# Editing an antibody against a PqqD family protein

Let us begin with the surface that the antibody covered. Our target was a PqqD family protein from Nocardiaceae, and the site ran across its beta strands, taking in a positively charged loop and part of a helix.

Here is the target: MQLRSQDLAVSQLDDETVLLDLRKSSYISIKGSGVELVRLLSDNRSETDLVSALVAKFDVGEAQAATDVRQFLDGMRDRGLLDE

And here is the starting antibody Fv: VH: QVQLQESGPGLVKPSETLSLTCTVSGGSITGGVLGWGWIRQPPGKGLEWIGSIHFNGIPQYNPSLKSRVTISVDTSKNQFSLKMNSMTAADTAVYYCARMKKEDSDEPIYELSLSFDYWGQGTLVTVSS VL: QSALTQPPSVSGAPGQRVAISCTGSSANIGAGNAVHWYQQLPRTAPKLLIYGNDKRPSGVPDRFSGSQSGTSASLVITGLQPEDEADYFCQSWDDSGLEDVFGTGTKVTVL

Predicted starting complex, target first:
């Protein structure tokens, strides 16, 4: 899975990543560990890749990282922001 | 408090180019998650969106006007501009510049609803026949 | 260009309730795109009145409320006052046209 390649612009602003969805003319603000996940999703990644990256970068257990990644990916899918 | 002011000619000849500038005061045109729009209103009629330019410099335009509209930002002057080519009598309207509203949230992912929260006072542009 | 349809006018006496409909399509309001409302007093610029279907900016009285259902939205004014006499416009994004669309406008008259 990766970020949608079309009609989506990514910008880093302070502590957050902002996506411009040109299909919806809307801004999607992403904070916290989601900032790293968006960065990784510039390339094709598995859910396991994302979980391992959070465990490696943040002081978080694997179970909590898996929960956070699933919630993040569900939020992204609900908004049509992933190519899978 | 953010304020917006339109400036430009009030009279344009048919086939000529309209050039309007919106000056932003009381806040920066950059450094936030904001957008900037142009909306017009023919006398006695409703509102028509002309286009917007987003914080990252990407514009979006009304499809019926897209071929003759350009919106741009001059960050050094804290301004954004409208150029509209090939003006006709049908383009006679009050032209407004407006800011697209920013919302803040503590949610890890949230969608910013884009509405026009601050408007300039408007400038009448008449296209002589 | 697509437009959101509003009644041309509504009226009410001071203290009464008026409602303004905003009818869209599956490409805009029905696509889940938020509805915003603007008040335009005579010879003035529009002012944001309701955003995100039902939220009020600071300084807008709670007698103004918005709602959305299906492909339509509604602005309700309770306790109607003389200063509410204005034109009212709804607005939403249209997915099919990739454009912001405004409603046709409603004149509110206070009797």
């Amino acid at each position: 899975m990766q970020l949608r390649s079309q009609d989506l612009a990514v910008s880093q602003l302070d502590d957050e990543t902002v996506l411009l969805d040109l299909r919806k003319s809307s801004y999607i603000s992403i904070k916290g560990s989601g900032v790293e996940l968006v960065r990784l999703l510039s390339d094709n990644r598995s859910e396991t890749d994302l979980v391992s990256a959070l465990v490696a970068k943040f002081d978080v257990g694997e179970a909590q990282a898996a929960t956070d990644v699933r919630q993040f990916l569900d939020g992204m899918r609900d908004r049509g922001l992933l190519d899978e | 408090q953010v304020q917006l002011q339109e400036s430009g000619p009030g009279l344009v000849k048919p086939s000529e180019t309209l050039s309007l500038t919106c000056t932003v005061s009381g806040g920066s045109i950059t450094g936030g998650v904001l957008g900037w729009g142009w909306i017009r209103q023919p006398p006695g009629k409703g509102l028509e969106w002309i286009g917007s330019i987003h914080f990252n410099g990407i514009p979006q335009y009304n499809p019926s006007l897209k071929s003759r509209v350009t919106i741009s930002v001059d960050t050094s002057k804290n301004q954004f501009s409208l150029k509209m080519n090939s003006m006709t009598a049908a383009d006679t309207a009050v032209y407004y510049c407006a800011r697209m509203k920013k919302e803040d949230s503590d949610e890890p992912i949230y969608e910013l609803s884009l509405s026009f929260d601050y408007w300039g006072q408007g400038t009448l542009v008449t296209v002589s026949s | 260009q697509s437009a959101l349809t509003q009644p041309p006018s509504v009226s009410g006496a001071p203290g009464q309730r008026v409602a303004i409909s905003c009818t869209g399509s599956s490409a805009n309001i029905g696509a889940g795109n938020a509805v915003h409302w603007y008040q335009q007093l005579p010879r003035t610029a529009p002012k944001l009145l309701i955003y995100g279907n039902d939220k009020r900016p600071s300084g807008v009285p709670d007698r103004f409320s918005g709602s959305q259902s299906g492909t339509s939205a509604s602005l309700v004014i309770t306790g109607l006052q003389p200063e509410d006499e204005a034109d009212y416009f709804c607005q939403s994004w249209d997915d099919s046209g990739l454009e912001d669309v405004f409603g046709t406008g409603t004149k509110v008259t206070v009797l």

Every structure and outcome here was computed, and none was measured. Numbering runs sequentially along each chain, without an antibody scheme. I will call antibody residues heavy or light, so any numbered residue without that label is the target's.

At the start, all three heavy CDR loops gathered around Y27, and heavy CDR3 formed backbone hydrogen bonds with Y27, S29 and K31. The light chain met R23, K24 and S25. Each trial was built on, and compared with, the best design so far, which I will call the parent.

## Trial 1: heavy G32F/F55V

Heavy G32, in CDR1, only grazed L13, while heavy F55, in CDR2, lay against S11, L13, V18 and Y27. With phenylalanine and valine in their respective places, predicted binding was weaker.

Heavy F32 reached D14, but heavy V55 kept only glancing contacts. Valine was probably too short to cover this largely hydrophobic patch, although we cannot separate the two edits.

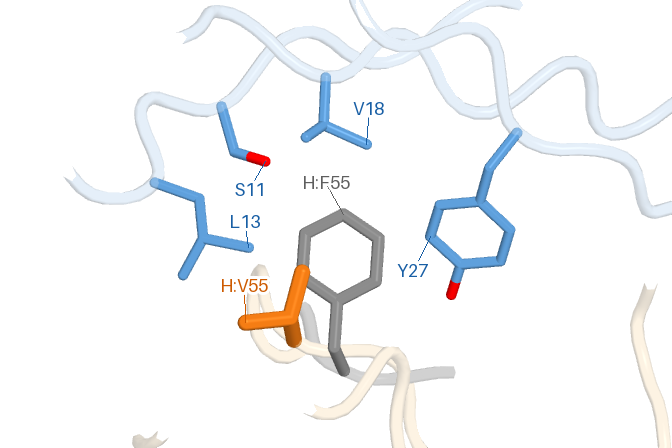
Heavy F55V beside S11, L13, V18 and Y27, with the old side chain gray, the new one orange and target residues blue. Each close-up shows one of several predicted models, with close polar atoms joined by dashes; some don't hold up in repeat predictions, and the text doesn't count them.

## Trial 2: light W93F

Light W93, in CDR3, rested against K24 and S25 and hydrogen-bonded to the R23 backbone. Shrinking it to phenylalanine was predicted to be harmless, and the parent stayed.

The smaller ring retained S25 alone. Gains elsewhere, including heavy I109 meeting M76, may have offset the losses.

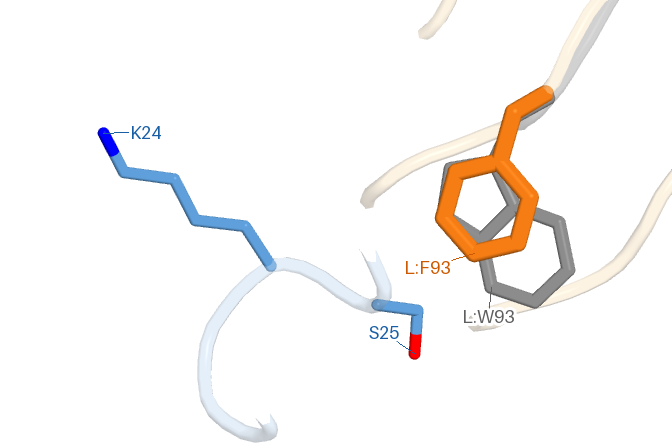
Light W93F near K24 and S25, with the old binder laid onto the new pose.

## Trial 3: heavy H54L/E107D

Heavy H54, in CDR2, touched L20 and Y27 and hydrogen-bonded to the latter. Heavy E107, in CDR3, merely brushed K31. Changing them to leucine and aspartate left predicted binding about the same, so neither edit was kept.

Heavy L54 still touched Y27, without the hydrogen bond, and heavy D107 remained peripheral. New contacts, such as heavy L112 with V18, perhaps compensated.

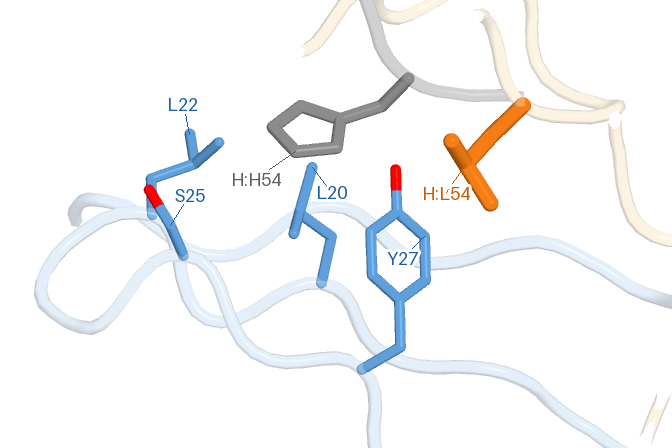
Heavy H54L with L20, L22, S25 and Y27.

## Trial 4: heavy F55L

Next, leucine replaced the heavy F55 ring that covered S11, L13, V18 and Y27. The variant was expected to bind about as well as the parent, which stayed in place.

Leucine reached the same residues and added a backbone hydrogen bond to Y27. In this parent, a sizeable aliphatic side chain could apparently stand in for the ring.

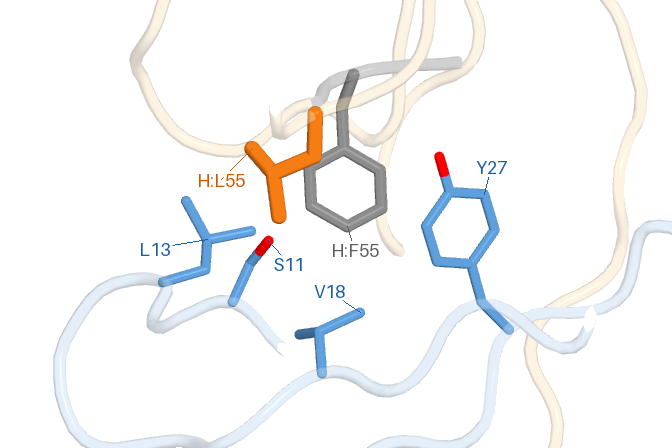
Heavy F55L among S11, L13, V18 and Y27.

## Trial 5: heavy L34M

Heavy L34, in CDR1, engaged Y27 through a backbone hydrogen bond. Methionine here was predicted to be harmful.

It preserved that bond and added side-chain contact with Y27, so the contacts do not explain the result. Notice that touching more of the target did not guarantee a better prediction.

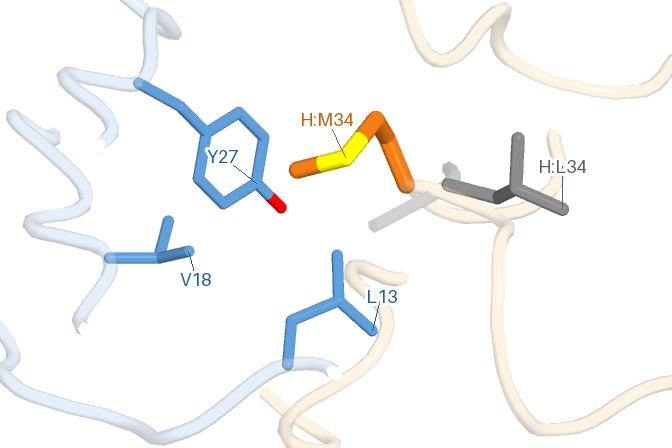
Heavy L34M alongside L13, V18 and Y27.

## Trial 6: heavy L112G

Heavy L112, in CDR3, paired backbone to backbone with Y27 and also leaned its side chain on that tyrosine. What happened when glycine took the side chain away? Predicted binding was stronger, and this became the parent.

The backbone pairing survived while the surroundings shifted. Heavy H54 left Y27 and met L22, heavy F55 reached A9 and V10, and heavy L34 lost its hydrogen bond. My inference is that leucine had crowded a position whose main job lay in its backbone.

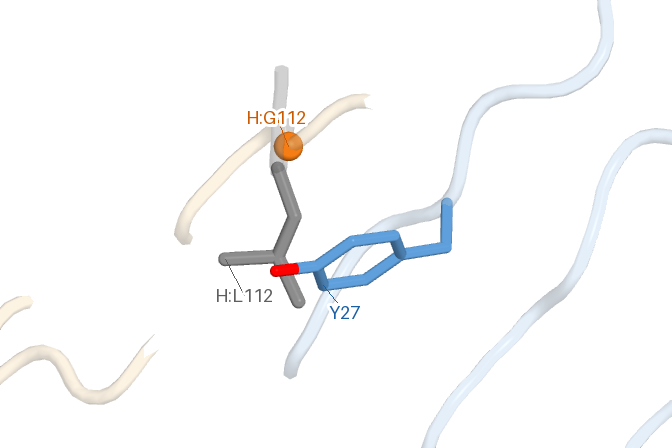
Heavy L112G next to Y27.

## Trial 7: heavy L34V/K102P

In the new parent, heavy L34 lay against Y27. Heavy K102, in CDR3, touched L13 and Y27 and formed a salt bridge with E16. Their replacement by valine and proline was predicted to be helpful, and both edits were carried forward.

Heavy P102 stayed against Y27 without the salt bridge, and heavy V34 only skimmed the tyrosine. Nearby, heavy V33 gained contact with V18 and Y27, and the heavy G35 backbone bonded to Y27, while heavy F55 left A9 and V10. The pair may have settled the loops around Y27, but neither edit can take the credit alone.

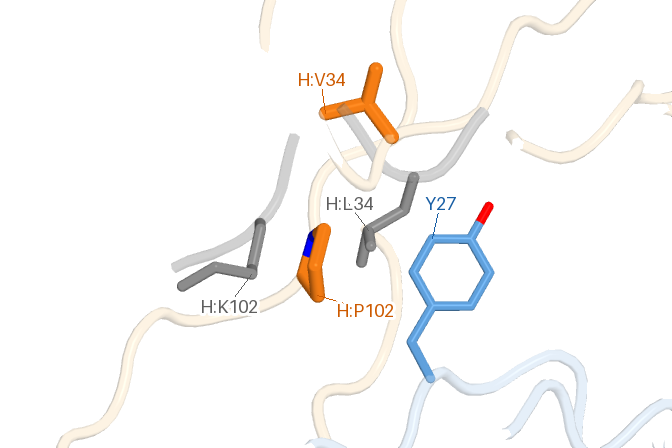
Heavy L34V/K102P around Y27, with the old binder laid onto the new pose.

## Trial 8: heavy P102V

Then heavy P102, sitting against Y27, became valine. This design was expected to be a weaker binder.

Valine still touched Y27, and heavy E111 even gained a salt bridge to R79, so the contacts offer no clear cause. Proline restricts its own backbone, and it may have held CDR3 in a useful shape.

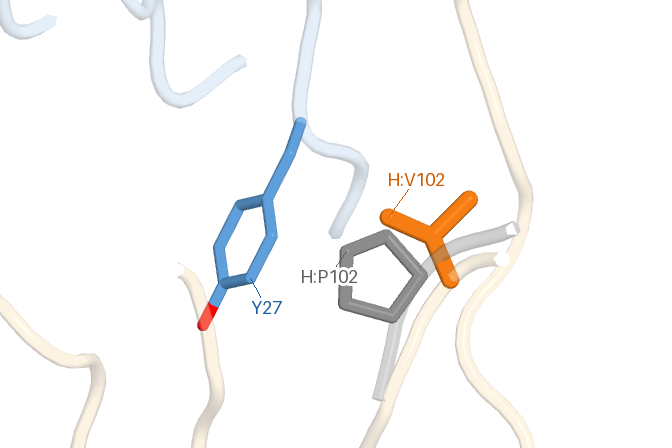
Heavy P102V beside Y27.

## Trial 9: heavy F55L

Leucine came up again at heavy F55, whose ring now contacted S11, V18 and Y27. This time predicted binding weakened.

Heavy L55 held only S11, and the heavy G35 bond to Y27 disappeared. With the neighbouring loops altered, spanning this patch seemed to require a larger side chain. The lesson is that an edit tolerated in one parent need not be tolerated in another.

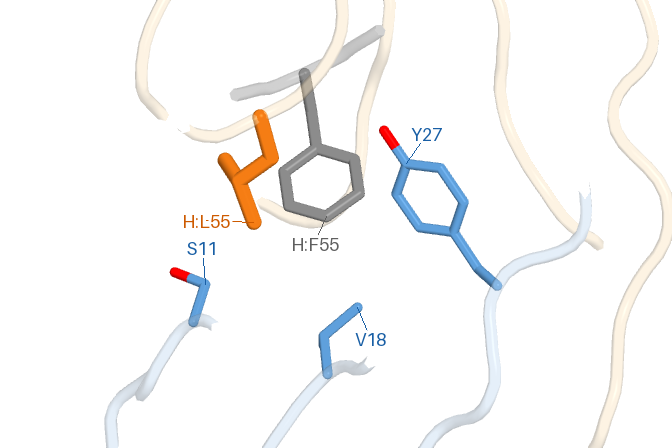
Heavy F55L with S11, V18 and Y27.

## Trial 10: heavy Y110R/light L98R

Here an arginine entered each CDR3. Heavy Y110 had paired with the S29 backbone, and light L98 had rested against R23. Together, the edits were predicted to be harmful.

Heavy R110 added a hydrogen bond to S29, and light R98 formed a salt bridge with D7. However, they also sat close to K31 and R23, respectively. Repulsion between positive charges plausibly outweighed the gains, at either site or both.

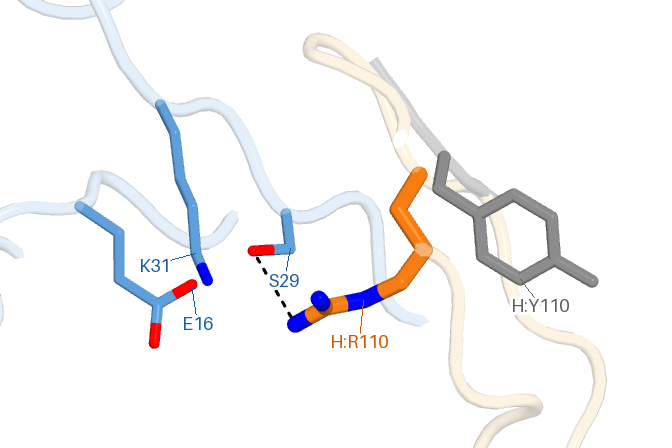
Heavy Y110R near E16, S29 and K31.

## Trial 11: heavy F55W

Heavy F55, still over S11, V18 and Y27, now grew into tryptophan. Predicted binding hardly changed, and phenylalanine stayed.

The indole kept those contacts, reached L20 and hydrogen-bonded to S11. There was apparently room for a larger ring, but phenylalanine may already have covered what mattered.

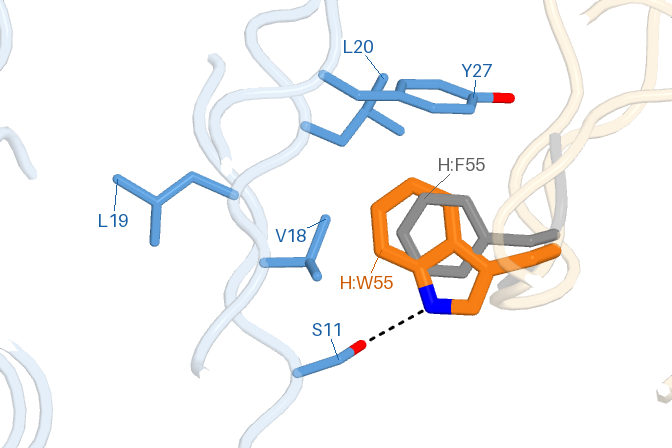
Heavy F55W among S11, V18, L19, L20 and Y27.

## Trial 12: heavy G112S

Heavy G112 met Y27 solely through backbone pairing. With serine there, the design was expected to be a stronger binder, and it became the parent.

Serine kept the pairing, and heavy V34 gained a backbone hydrogen bond to Y27. Being less flexible than glycine and much smaller than leucine, serine may have steadied the loop without crowding it.

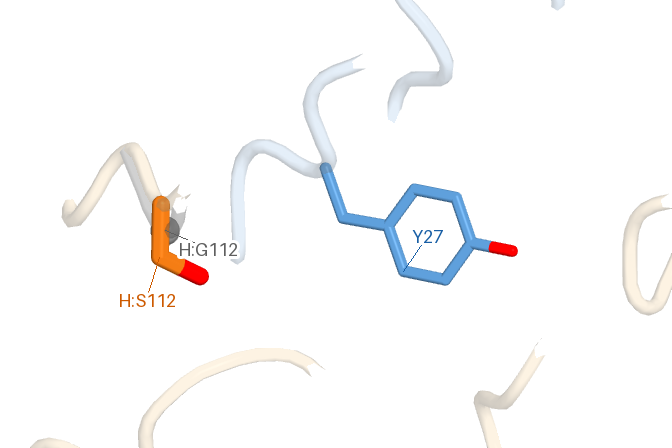
Heavy G112S next to Y27.

## Trial 13: heavy S105Y/light D95W

Two CDR3 positions became aromatic. Heavy S105 had made a backbone hydrogen bond to K31, and light D95 had lain against K24 in a salt bridge. Predicted binding came out weaker.

Heavy Y105 hydrogen-bonded to E16 and S29, but light W95 scarcely reached R23. K24 lost both that salt bridge and its hydrogen bond with light N33, although heavy E111 now paired with it. Disrupting the light chain's hold on K24 was a likely cost, though neither edit was tested alone.

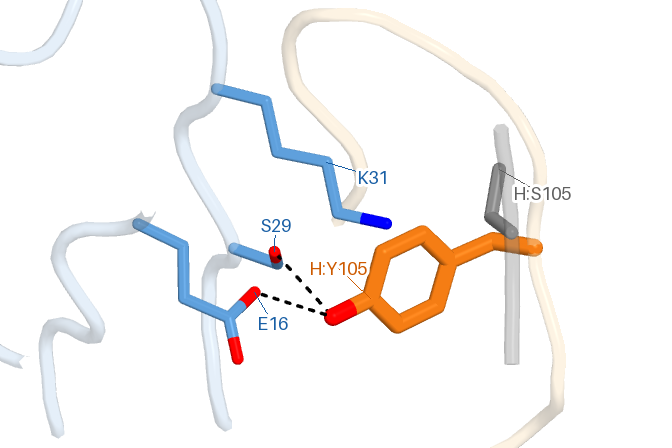
Heavy S105Y with E16, S29 and K31.

## Trial 14: heavy V34F

Heavy V34, bonded through its backbone to Y27, was changed to phenylalanine. The edit was predicted to be harmless but no real help, and it was not kept.

The bond remained and the ring found no new partner, which suggests that it contributed little to the interface.

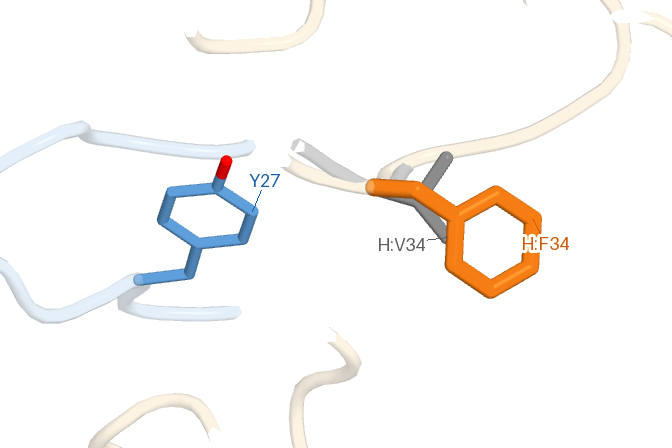
Heavy V34F beside Y27.

## Trial 15: heavy H54V

In this parent, heavy H54 touched L20 and Y27 and hydrogen-bonded to the tyrosine. Substituting valine weakened predicted binding.

Heavy V54 kept only L20, and the bonds from heavy V34 to Y27 and heavy Q60 to L22 were lost. Recall that leucine, tolerated in an earlier paired edit, also lacked histidine's hydrogen bond but still touched Y27. Reaching the tyrosine may therefore have mattered more than bonding to it.

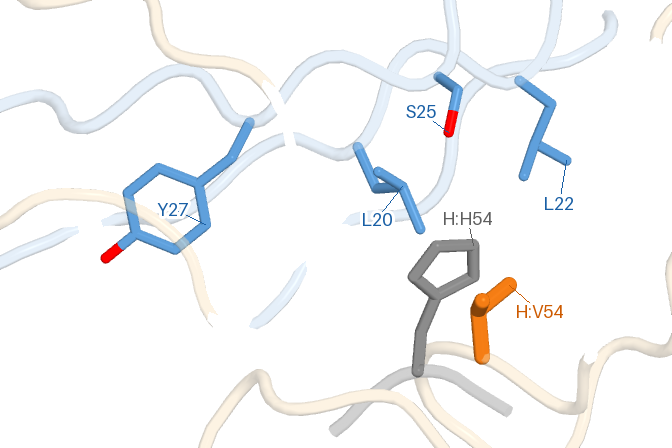
Heavy H54V with L20, L22, S25 and Y27.

## Heavy L34V/K102P/L112S together

The best design came from trial 12. It carried heavy L34V/K102P/L112S, its predicted binding was far stronger than that of the starting antibody, and its interface was modelled with confidence.

Here is its sequence: VH: QVQLQESGPGLVKPSETLSLTCTVSGGSITGGVVGWGWIRQPPGKGLEWIGSIHFNGIPQYNPSLKSRVTISVDTSKNQFSLKMNSMTAADTAVYYCARMKPEDSDEPIYESSLSFDYWGQGTLVTVSS VL: QSALTQPPSVSGAPGQRVAISCTGSSANIGAGNAVHWYQQLPRTAPKLLIYGNDKRPSGVPDRFSGSQSGTSASLVITGLQPEDEADYFCQSWDDSGLEDVFGTGTKVTVL

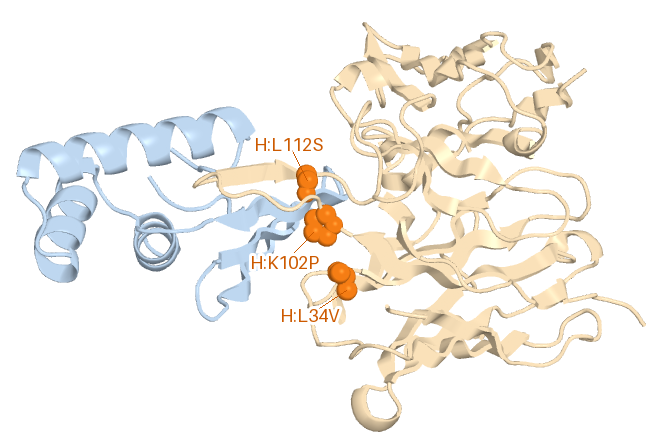
The whole final complex, with the target pale blue, the binder pale orange and heavy L34V/K102P/L112S as orange spheres.

So what does this target want? The predictions favored a close fit around Y27, with backbone hydrogen bonds from heavy V34, G35 and S112, and further backbone pairing from heavy Y110 to S29 and heavy P108 to K31. They favored a small residue at heavy 112, preferably serine, and proline at heavy 102. Once those loops had changed, they preferred an aromatic ring at heavy 55 and a side chain at heavy 54 long enough to reach Y27.

At the edges, the best model kept hydrophobic heavy I109 against the helix and acidic light D95 against K24, although no trial isolated either. The predictions argued against bulk at heavy 112, short side chains at heavy 54 and 55, and methionine at heavy 34. More tentatively, they argued against placing positive charge beside R23 or K31, or taking away the light chain's salt bridge to K24.